Q: What are the two sequences?

A: The target is a coil-containing protein from an unclassified Caudoviricetes virus, possibly just one domain of it: MQLFDIDYKKVEEVVVALQARNLSEEELKTMSVDQLASHVEFVNSSLRPLHVMVGALQDHTRKAKLMMQDKCVHPGEFRQSDSDNDPHNPRREWWCSKCGANI

The starting design is an 82-residue minibinder: GPMTLRELAEQALEDAKQSVDENSDDLPEVLLILIRALIRLMELYDQAEEDGDYETAGDIQKLIEYALELIQEAIDSIQANQ

Modelled complex:
């Protein structure tokens, strides 16, 4: 499974570095505009790989779910419909409660 | 008897949520807590798949998805506060 190819040790090191530079409001008040701009850039550049990690993991999970849904035979006892059978919607929506697919 | 993989995963996430509540004013600490919980959930997920317990693996995957949403929220909050 490719879900766990991420180098979590490196990710943890980035967060530890961010935590080590978690400046208090009092510390921020003593900084010049240039120092504050550098701090903002440090925070943003530190967060960028975490955004990438989260996005990659969410994408992987979505793809795995779609593959599971495509392979499911949707057994009859798991086929569900909206309990609210709206008469203005001539096509009732059905789904498989085993895998979550629309059918 | 010993805890099941699903119970261990639920415990890990619940313990992380408790720690987040205790550290809610320290967003980098919140992020670290959640990433460590995510790593633990992924280890438990891998074990469930190795055991062939795909129902449990699916339940743990839902916990992983939730942890990722919390991590995203923490990242966004840190970015918004600078």
């Amino acid at each position: 499974m490719q879900l766990f190819d991420i180098d979590y040790k490196k990710v943890e090191e980035v967060v530890v570095a961010l935590q080590a530079r978690n400046l208090s409001e009092e510390e921020l008040k003593t900084m010049s505009v240039d120092q504050l701009a550098s701090h903002v850039e440090f925070v943003n550049s530190s967060l960028r790989p975490l955004h990438v990690m989260v996005g990659a993991l969410q994408d992987h999970t979505r793809k795995a779910k779609l593959m599971m849904q495509d392979k499911c035979v949707h057994p009859g006892e798991f086929r569900q419909s909206d309990s609210d059978n709206d008469p203005h919607n001539p096509r009732r929506e059905w789904w498989c409660s085993k895998c979550g697919a629309n059918i | 008897g010993p805890m099941t993989l699903r119970e261990l995963a639920e415990q890990a996430l619940e313990d992380a949520k408790q720690s987040v509540d205790e550290n809610s004013d320290d967003l980098p600490e919140v992020l670290l807590i959640l990433i460590r919980a995510l790593i633990r959930l992924m280890e438990l997920y891998d074990q469930a798949e190795e055991d062939g317990d795909y129902e449990t693996a699916g339940d743990i995957q839902k916990l992983i998805e939730y942890a990722l949403e919390l991590i995203q929220e923490a990242i966004d909050s840190i970015q918004a506060n600078q």

Q: Where do they meet?

A: The site is mostly helical. The binder's helix 2 lies along target Y8, V11, E12, V15 and Q19, while helix 3 follows the target stretch from V40 to T61, including L47, H51, V54 and L57. The target's N-terminal loop borders one end. All structures and effects on binding here are computed, and however believable, none is measured.

Q: Each mutant is compared with the incumbent, the best design so far. What does Q79->V do, late in the binder's helix 3?

A: Predicted affinity is far lower. Q79 rests against target L47 and hydrogen-bonds to H51, whereas the mutant has no reliable binding pose. Valine is shorter and cannot make that bond, which may be the cost.

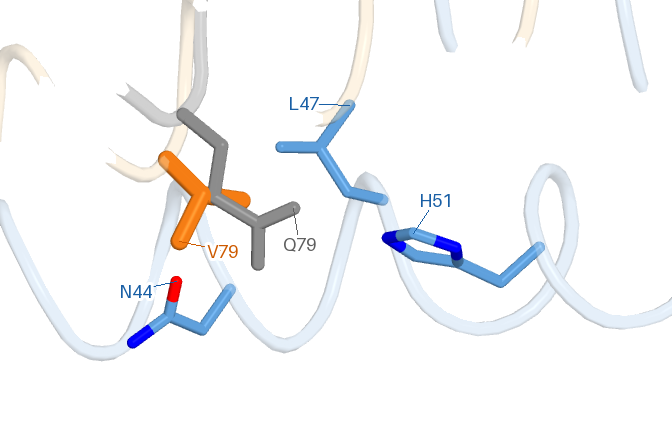
Q79->V near target N44, L47 and H51, with the old side chain gray, the new one orange and target residues blue. Here and below, any dashes link polar atoms that lie close in one sampled model; a bond that most other predictions lack is treated as absent in the text.

Q: And L68->M, midway along that helix?

A: It lowers predicted affinity sharply. L68 sits against target L57 and Q58; with methionine, the complex cannot be modelled with confidence. Both are hydrophobic, so leucine's compact, branched shape probably matters.

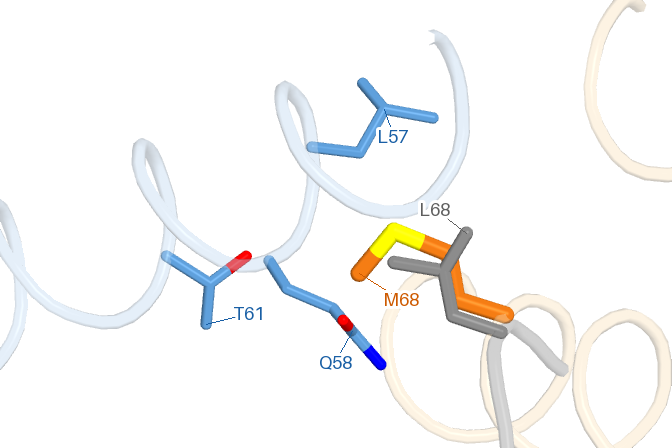
L68->M beside target L57, Q58 and T61.

Q: What about Y45->W in helix 2?

A: Predicted affinity is about the same. Y45 only grazes target F4, and tryptophan leans on neighboring L3 instead. This looks like an edge position where either ring will do, and tyrosine stays.

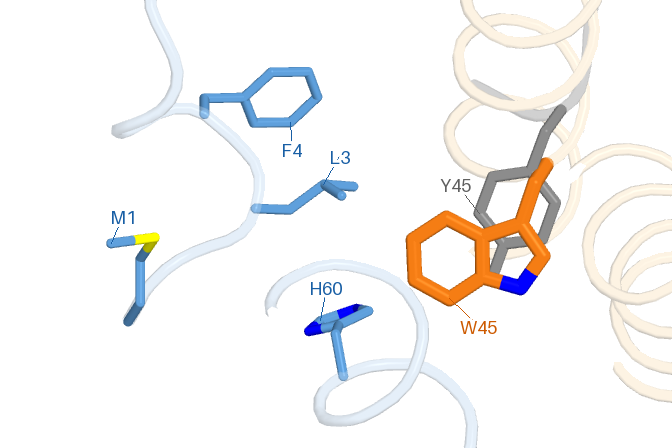
Y45->W with target M1, L3, F4 and H60.

Q: How does L68->Y fare?

A: Predicted affinity falls a long way, and no trustworthy pose emerges. A large ring with a hydroxyl may not fit where leucine meets target L57 and Q58. Together with methionine, it suggests that this spot is particular about shape.

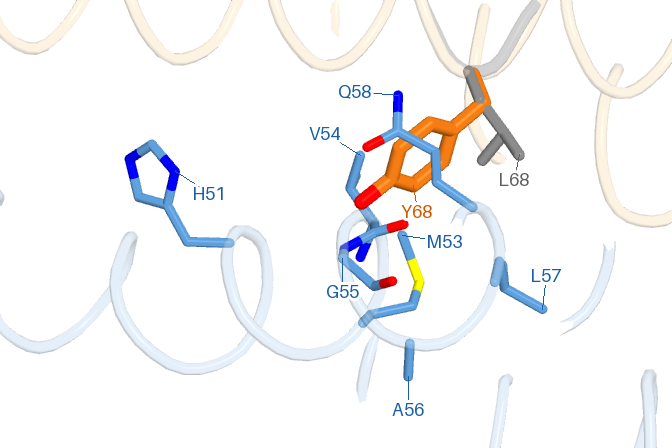
L68->Y laid onto the earlier design's pose, near target V54, L57 and Q58.

Q: What happens with M42->L in helix 2?

A: Predicted affinity is higher. M42 touches target F4, Y8 and L57; leucine keeps Y8 and L57 and trades F4 for L3. Binder L38 also comes to rest against target M53 and L57, so the less flexible side chain may seat helix 2 more snugly. This mutant becomes the incumbent.

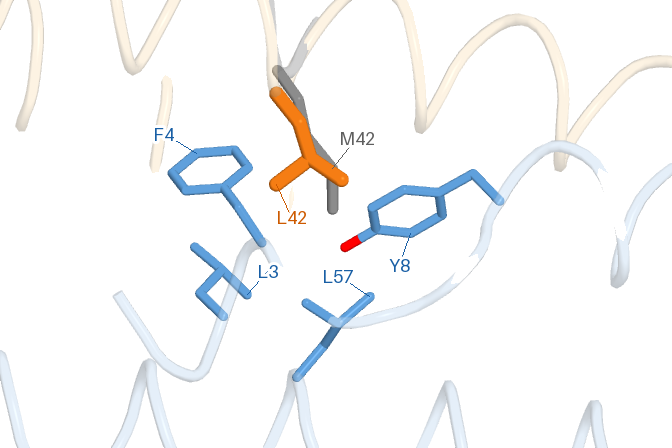
M42->L among target L3, F4, Y8 and L57.

Q: On that background, what does Q79->M give?

A: Much lower predicted affinity. Methionine merely brushes target N44, L47 and H51, without glutamine's hydrogen bond. Farther off, binder L38 loses target M53 and binder D46 loses target F4. Methionine has roughly glutamine's length, so the polar tip seems to be what is missed.

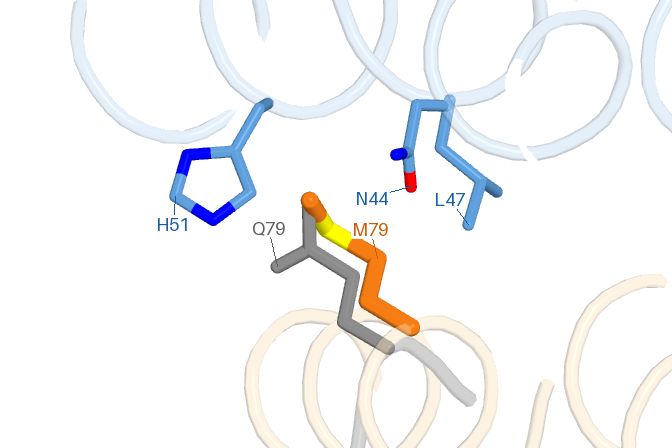
Q79->M beside target N44, L47 and H51.

Q: And L42->F?

A: The drop in predicted affinity is large. Phenylalanine touches the same target residues as leucine, L3, Y8 and L57, but binder L38 parts from target M53 and L57, and binder I35 from target L50. A new contact between binder Q72 and target V54 does not compensate. The ring plausibly props helix 2 away from the target.

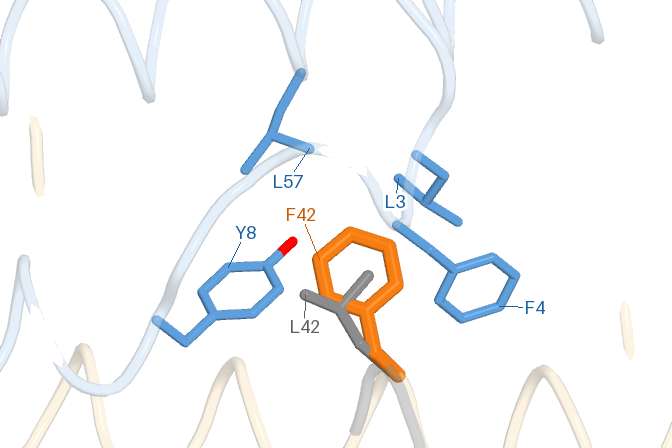
L42->F among target L3, F4, Y8 and L57.

Q: What about L42->Q?

A: Predicted affinity hardly changes. Glutamine gives up leucine's partners, lying against target F4 and hydrogen-bonding to its backbone. Binder L32 and R36 gain contact with target Y8, while binder P28, L31 and L32 lose target N22, V15 and V16, respectively. Gains and losses apparently cancel, so this position need not be hydrophobic. Leucine stays.

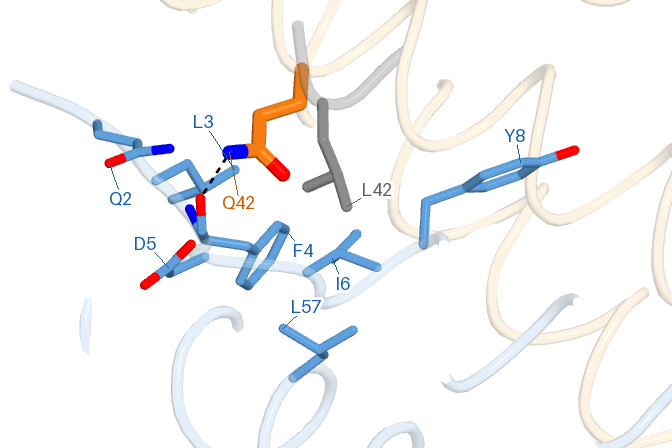
L42->Q with target L3, F4, Y8 and L57.

Q: What does I71->T do in helix 3?

A: It lowers predicted affinity. I71 lies against target V54, while the smaller, more polar threonine only skims M53 and V54. Binder L38 also loses target M53 and L57, which suggests that isoleucine supports a shared hydrophobic patch.

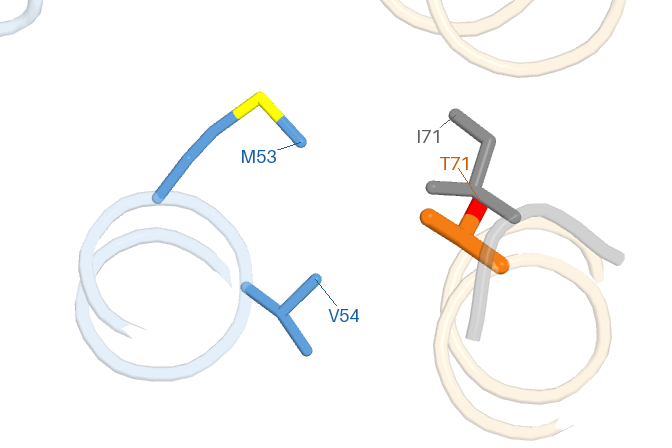
I71->T beside target M53 and V54.

Q: And I75->R, one turn along?

A: Predicted affinity is much lower, and the mutant cannot be placed on the target with confidence. I75 nestles among target L47, L50 and H51. Arginine would bring a long, charged side chain into that largely nonpolar spot, where shedding its water is probably costly.

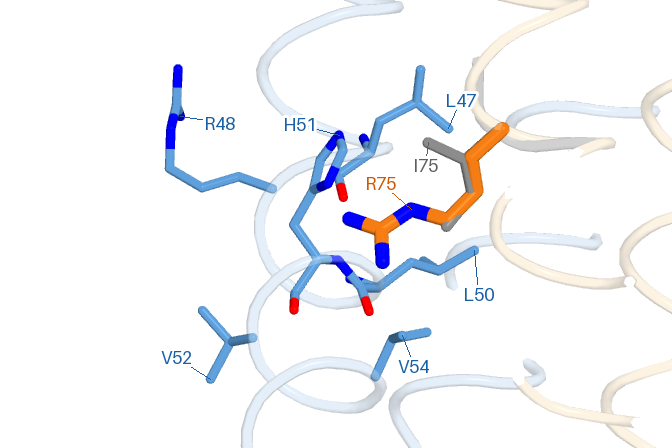
I75->R laid onto the earlier design's pose, near target L47, L50 and H51.

Q: How does R36->E turn out, in helix 2?

A: Here predicted affinity drops steeply, with no dependable pose. R36 lies against target E12 and forms a salt bridge with it. Reversing the charge puts acid opposite acid, likely turning attraction into repulsion.

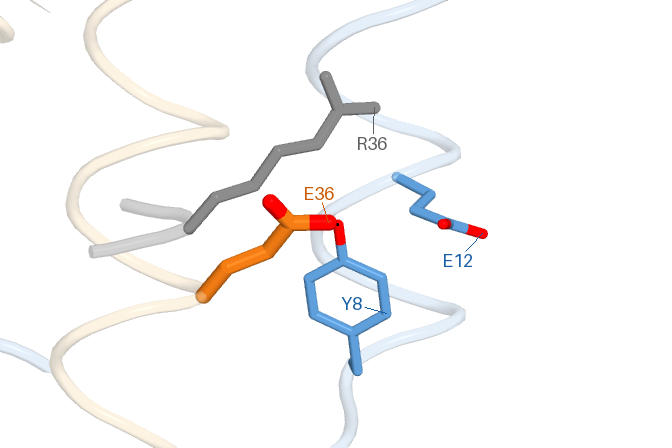
R36->E with target Y8 and E12.

Q: What about I39->L?

A: Predicted affinity is lower. Either isomer touches target Y8, but with leucine, binder L38 loses target L57 and binder Q61 loses a hydrogen bond to the backbone of target T61. Moving the branch point may shift how the binder sits.

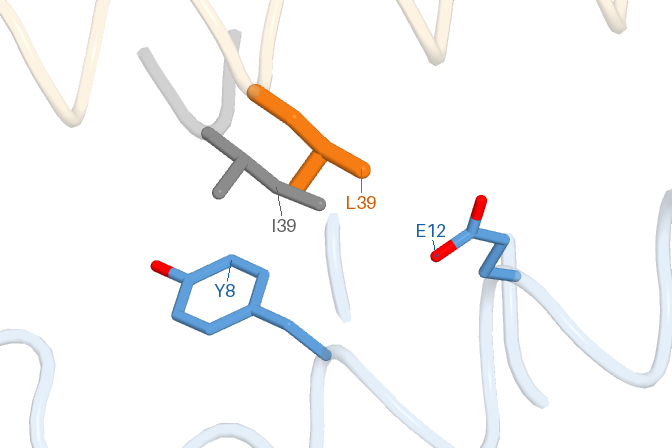
I39->L beside target Y8 and E12.

Q: And Q82->G, at the binder's C terminus?

A: That mutant has lower predicted affinity. Q82 touches target V43 and hydrogen-bonds to N44, whereas glycine keeps no lasting contact. Binder L42 picks up target F4, but binder Q61 loses its bond to the target backbone. Even a terminal side chain seems to help anchor the binder.

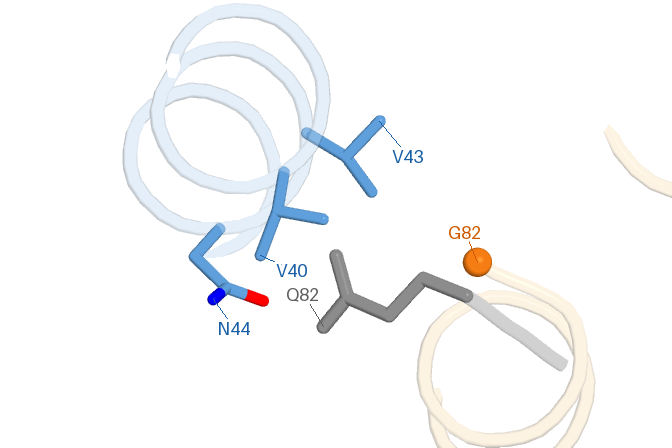
Q82->G near target V40, V43 and N44.

Q: What does Q79->F do?

A: Predicted affinity is far lower, and the pose becomes uncertain. The ring offers hydrophobic surface for target L47 but no polar tip for H51. Valine, methionine and phenylalanine differ in size and shape, so their shared nonpolar character is the likeliest problem.

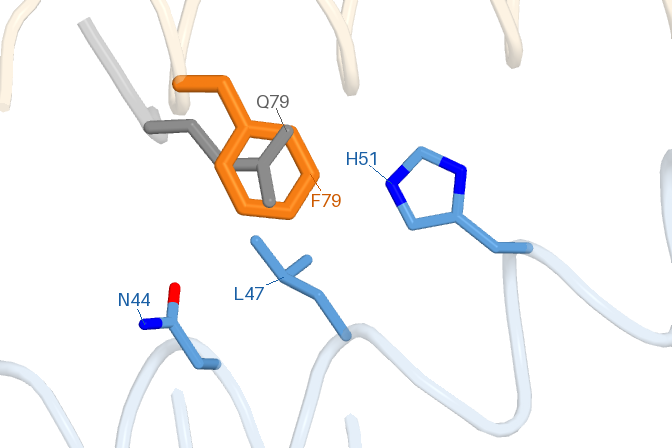
Q79->F beside target N44, L47 and H51.

Q: How about I35->V in helix 2?

A: It raises predicted affinity. I35 touches target V11 and L50, while the smaller valine touches E12 instead. Hydrogen bonds from binder E29, Q61 and Q82 to target Q19, T61 and N44 drop out of this model, so the contacts do not explain the gain. The new incumbent carries M42->L + I35->V.

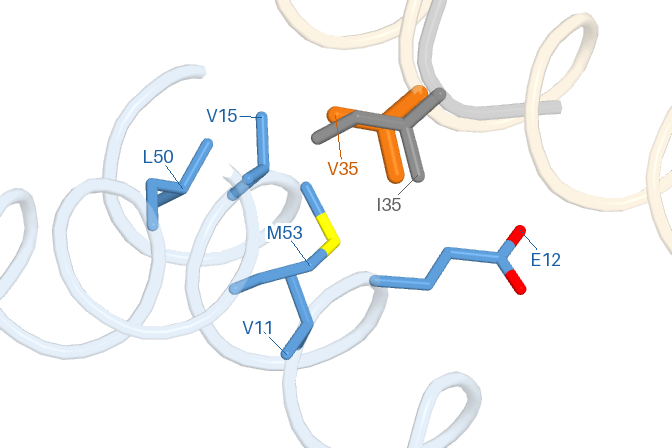
I35->V among target V11, E12, V15, L50 and M53.

Q: And Q61->W, early in helix 3?

A: Predicted affinity is higher. Q61 touches only target T61, while tryptophan spreads across F4, L57 and H60 and hydrogen-bonds to T61. Binder L42 and E43 gain target M1, and binder E65 now meets T61 through a hydrogen bond, though binder I78 loses target L47. The indole ring probably suits this corner by covering nonpolar surface while still offering a bond donor. The mutation joins the incumbent.

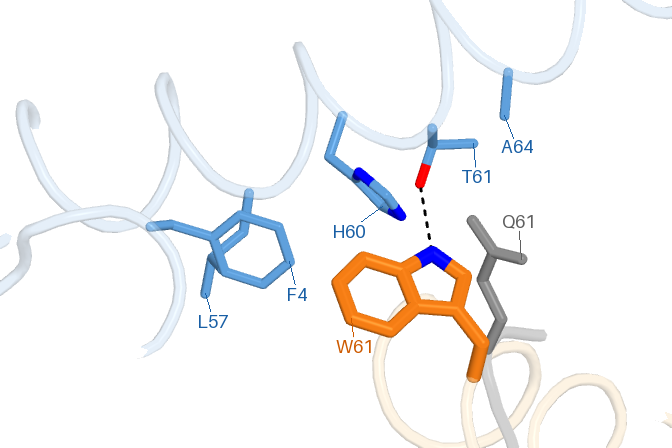
Q61->W with target F4, L57, H60 and T61.

Q: What does I39->L do on this background?

A: Predicted affinity is lower here too. Leucine keeps target Y8 and adds E12, but binder R36 no longer lies as closely along E12. Leucine may crowd the arginine, and the result on both backgrounds points to a preference for isoleucine's shape.

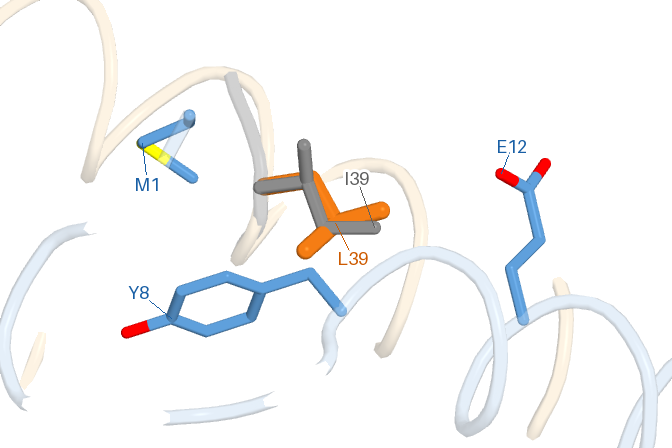
I39->L near target M1, Y8 and E12.

Q: And Q79->E?

A: Predicted affinity is essentially unchanged. In the incumbent, Q79 touches target L47 without bonding to H51; glutamate keeps L47 and makes that hydrogen bond. Since the bond brings no gain, a polar side chain of this shape may matter more than the bond itself. Glutamine stays.

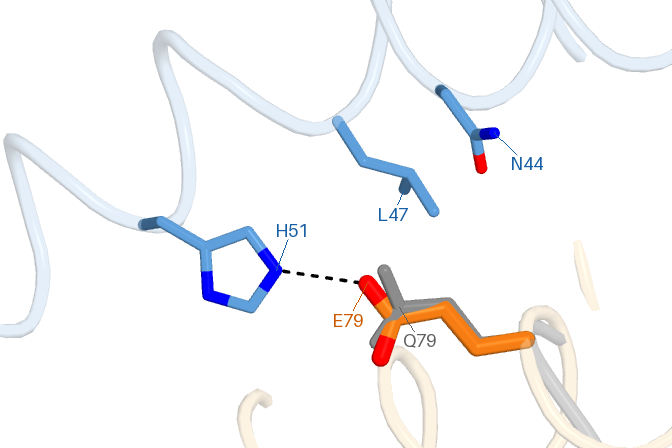
Q79->E beside target N44, L47 and H51.

Q: Which design is best overall?

A: The one with I35->V + M42->L + Q61->W. Its predicted affinity is far higher than that of the starting design, and its interface is modelled with confidence.

Its sequence is: GPMTLRELAEQALEDAKQSVDENSDDLPEVLLILVRALIRLLELYDQAEEDGDYETAGDIWKLIEYALELIQEAIDSIQANQ

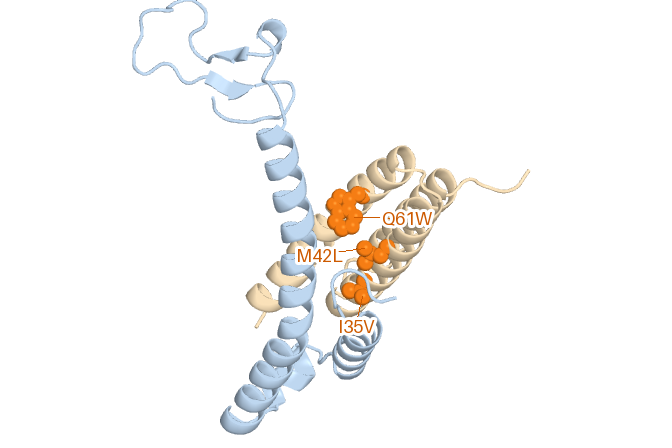
The final complex, with the target pale blue, the binder pale orange and the side chains that differ from the start as orange spheres.

Q: So what does this target want from a binder?

A: The predictions favor a closely fitted hydrophobic middle. On helix 3, that means binder L68 against target V54 and L57, I71 near V54, and I75 among L47, L50 and H51. On helix 2, they favor isoleucine at binder 39 against target Y8, valine over isoleucine at 35, and leucine at 42, where glutamine does about as well. Binder L38 against target M53 and L57 is a contact that several mutants with lower predicted affinity lose.

Around that middle, they favor tryptophan at binder 61 to cover target F4, L57 and H60, arginine at 36 opposite target E12, glutamine or glutamate at 79 beside target H51, and glutamine at 82 near target V43. They disfavor nonpolar residues at binder 79, an acid at 36, arginine at 75, threonine at 71, phenylalanine at 42, tyrosine at 68 and glycine at 82. Even mild swaps, methionine at 68 or leucine at 39, are predicted to weaken binding.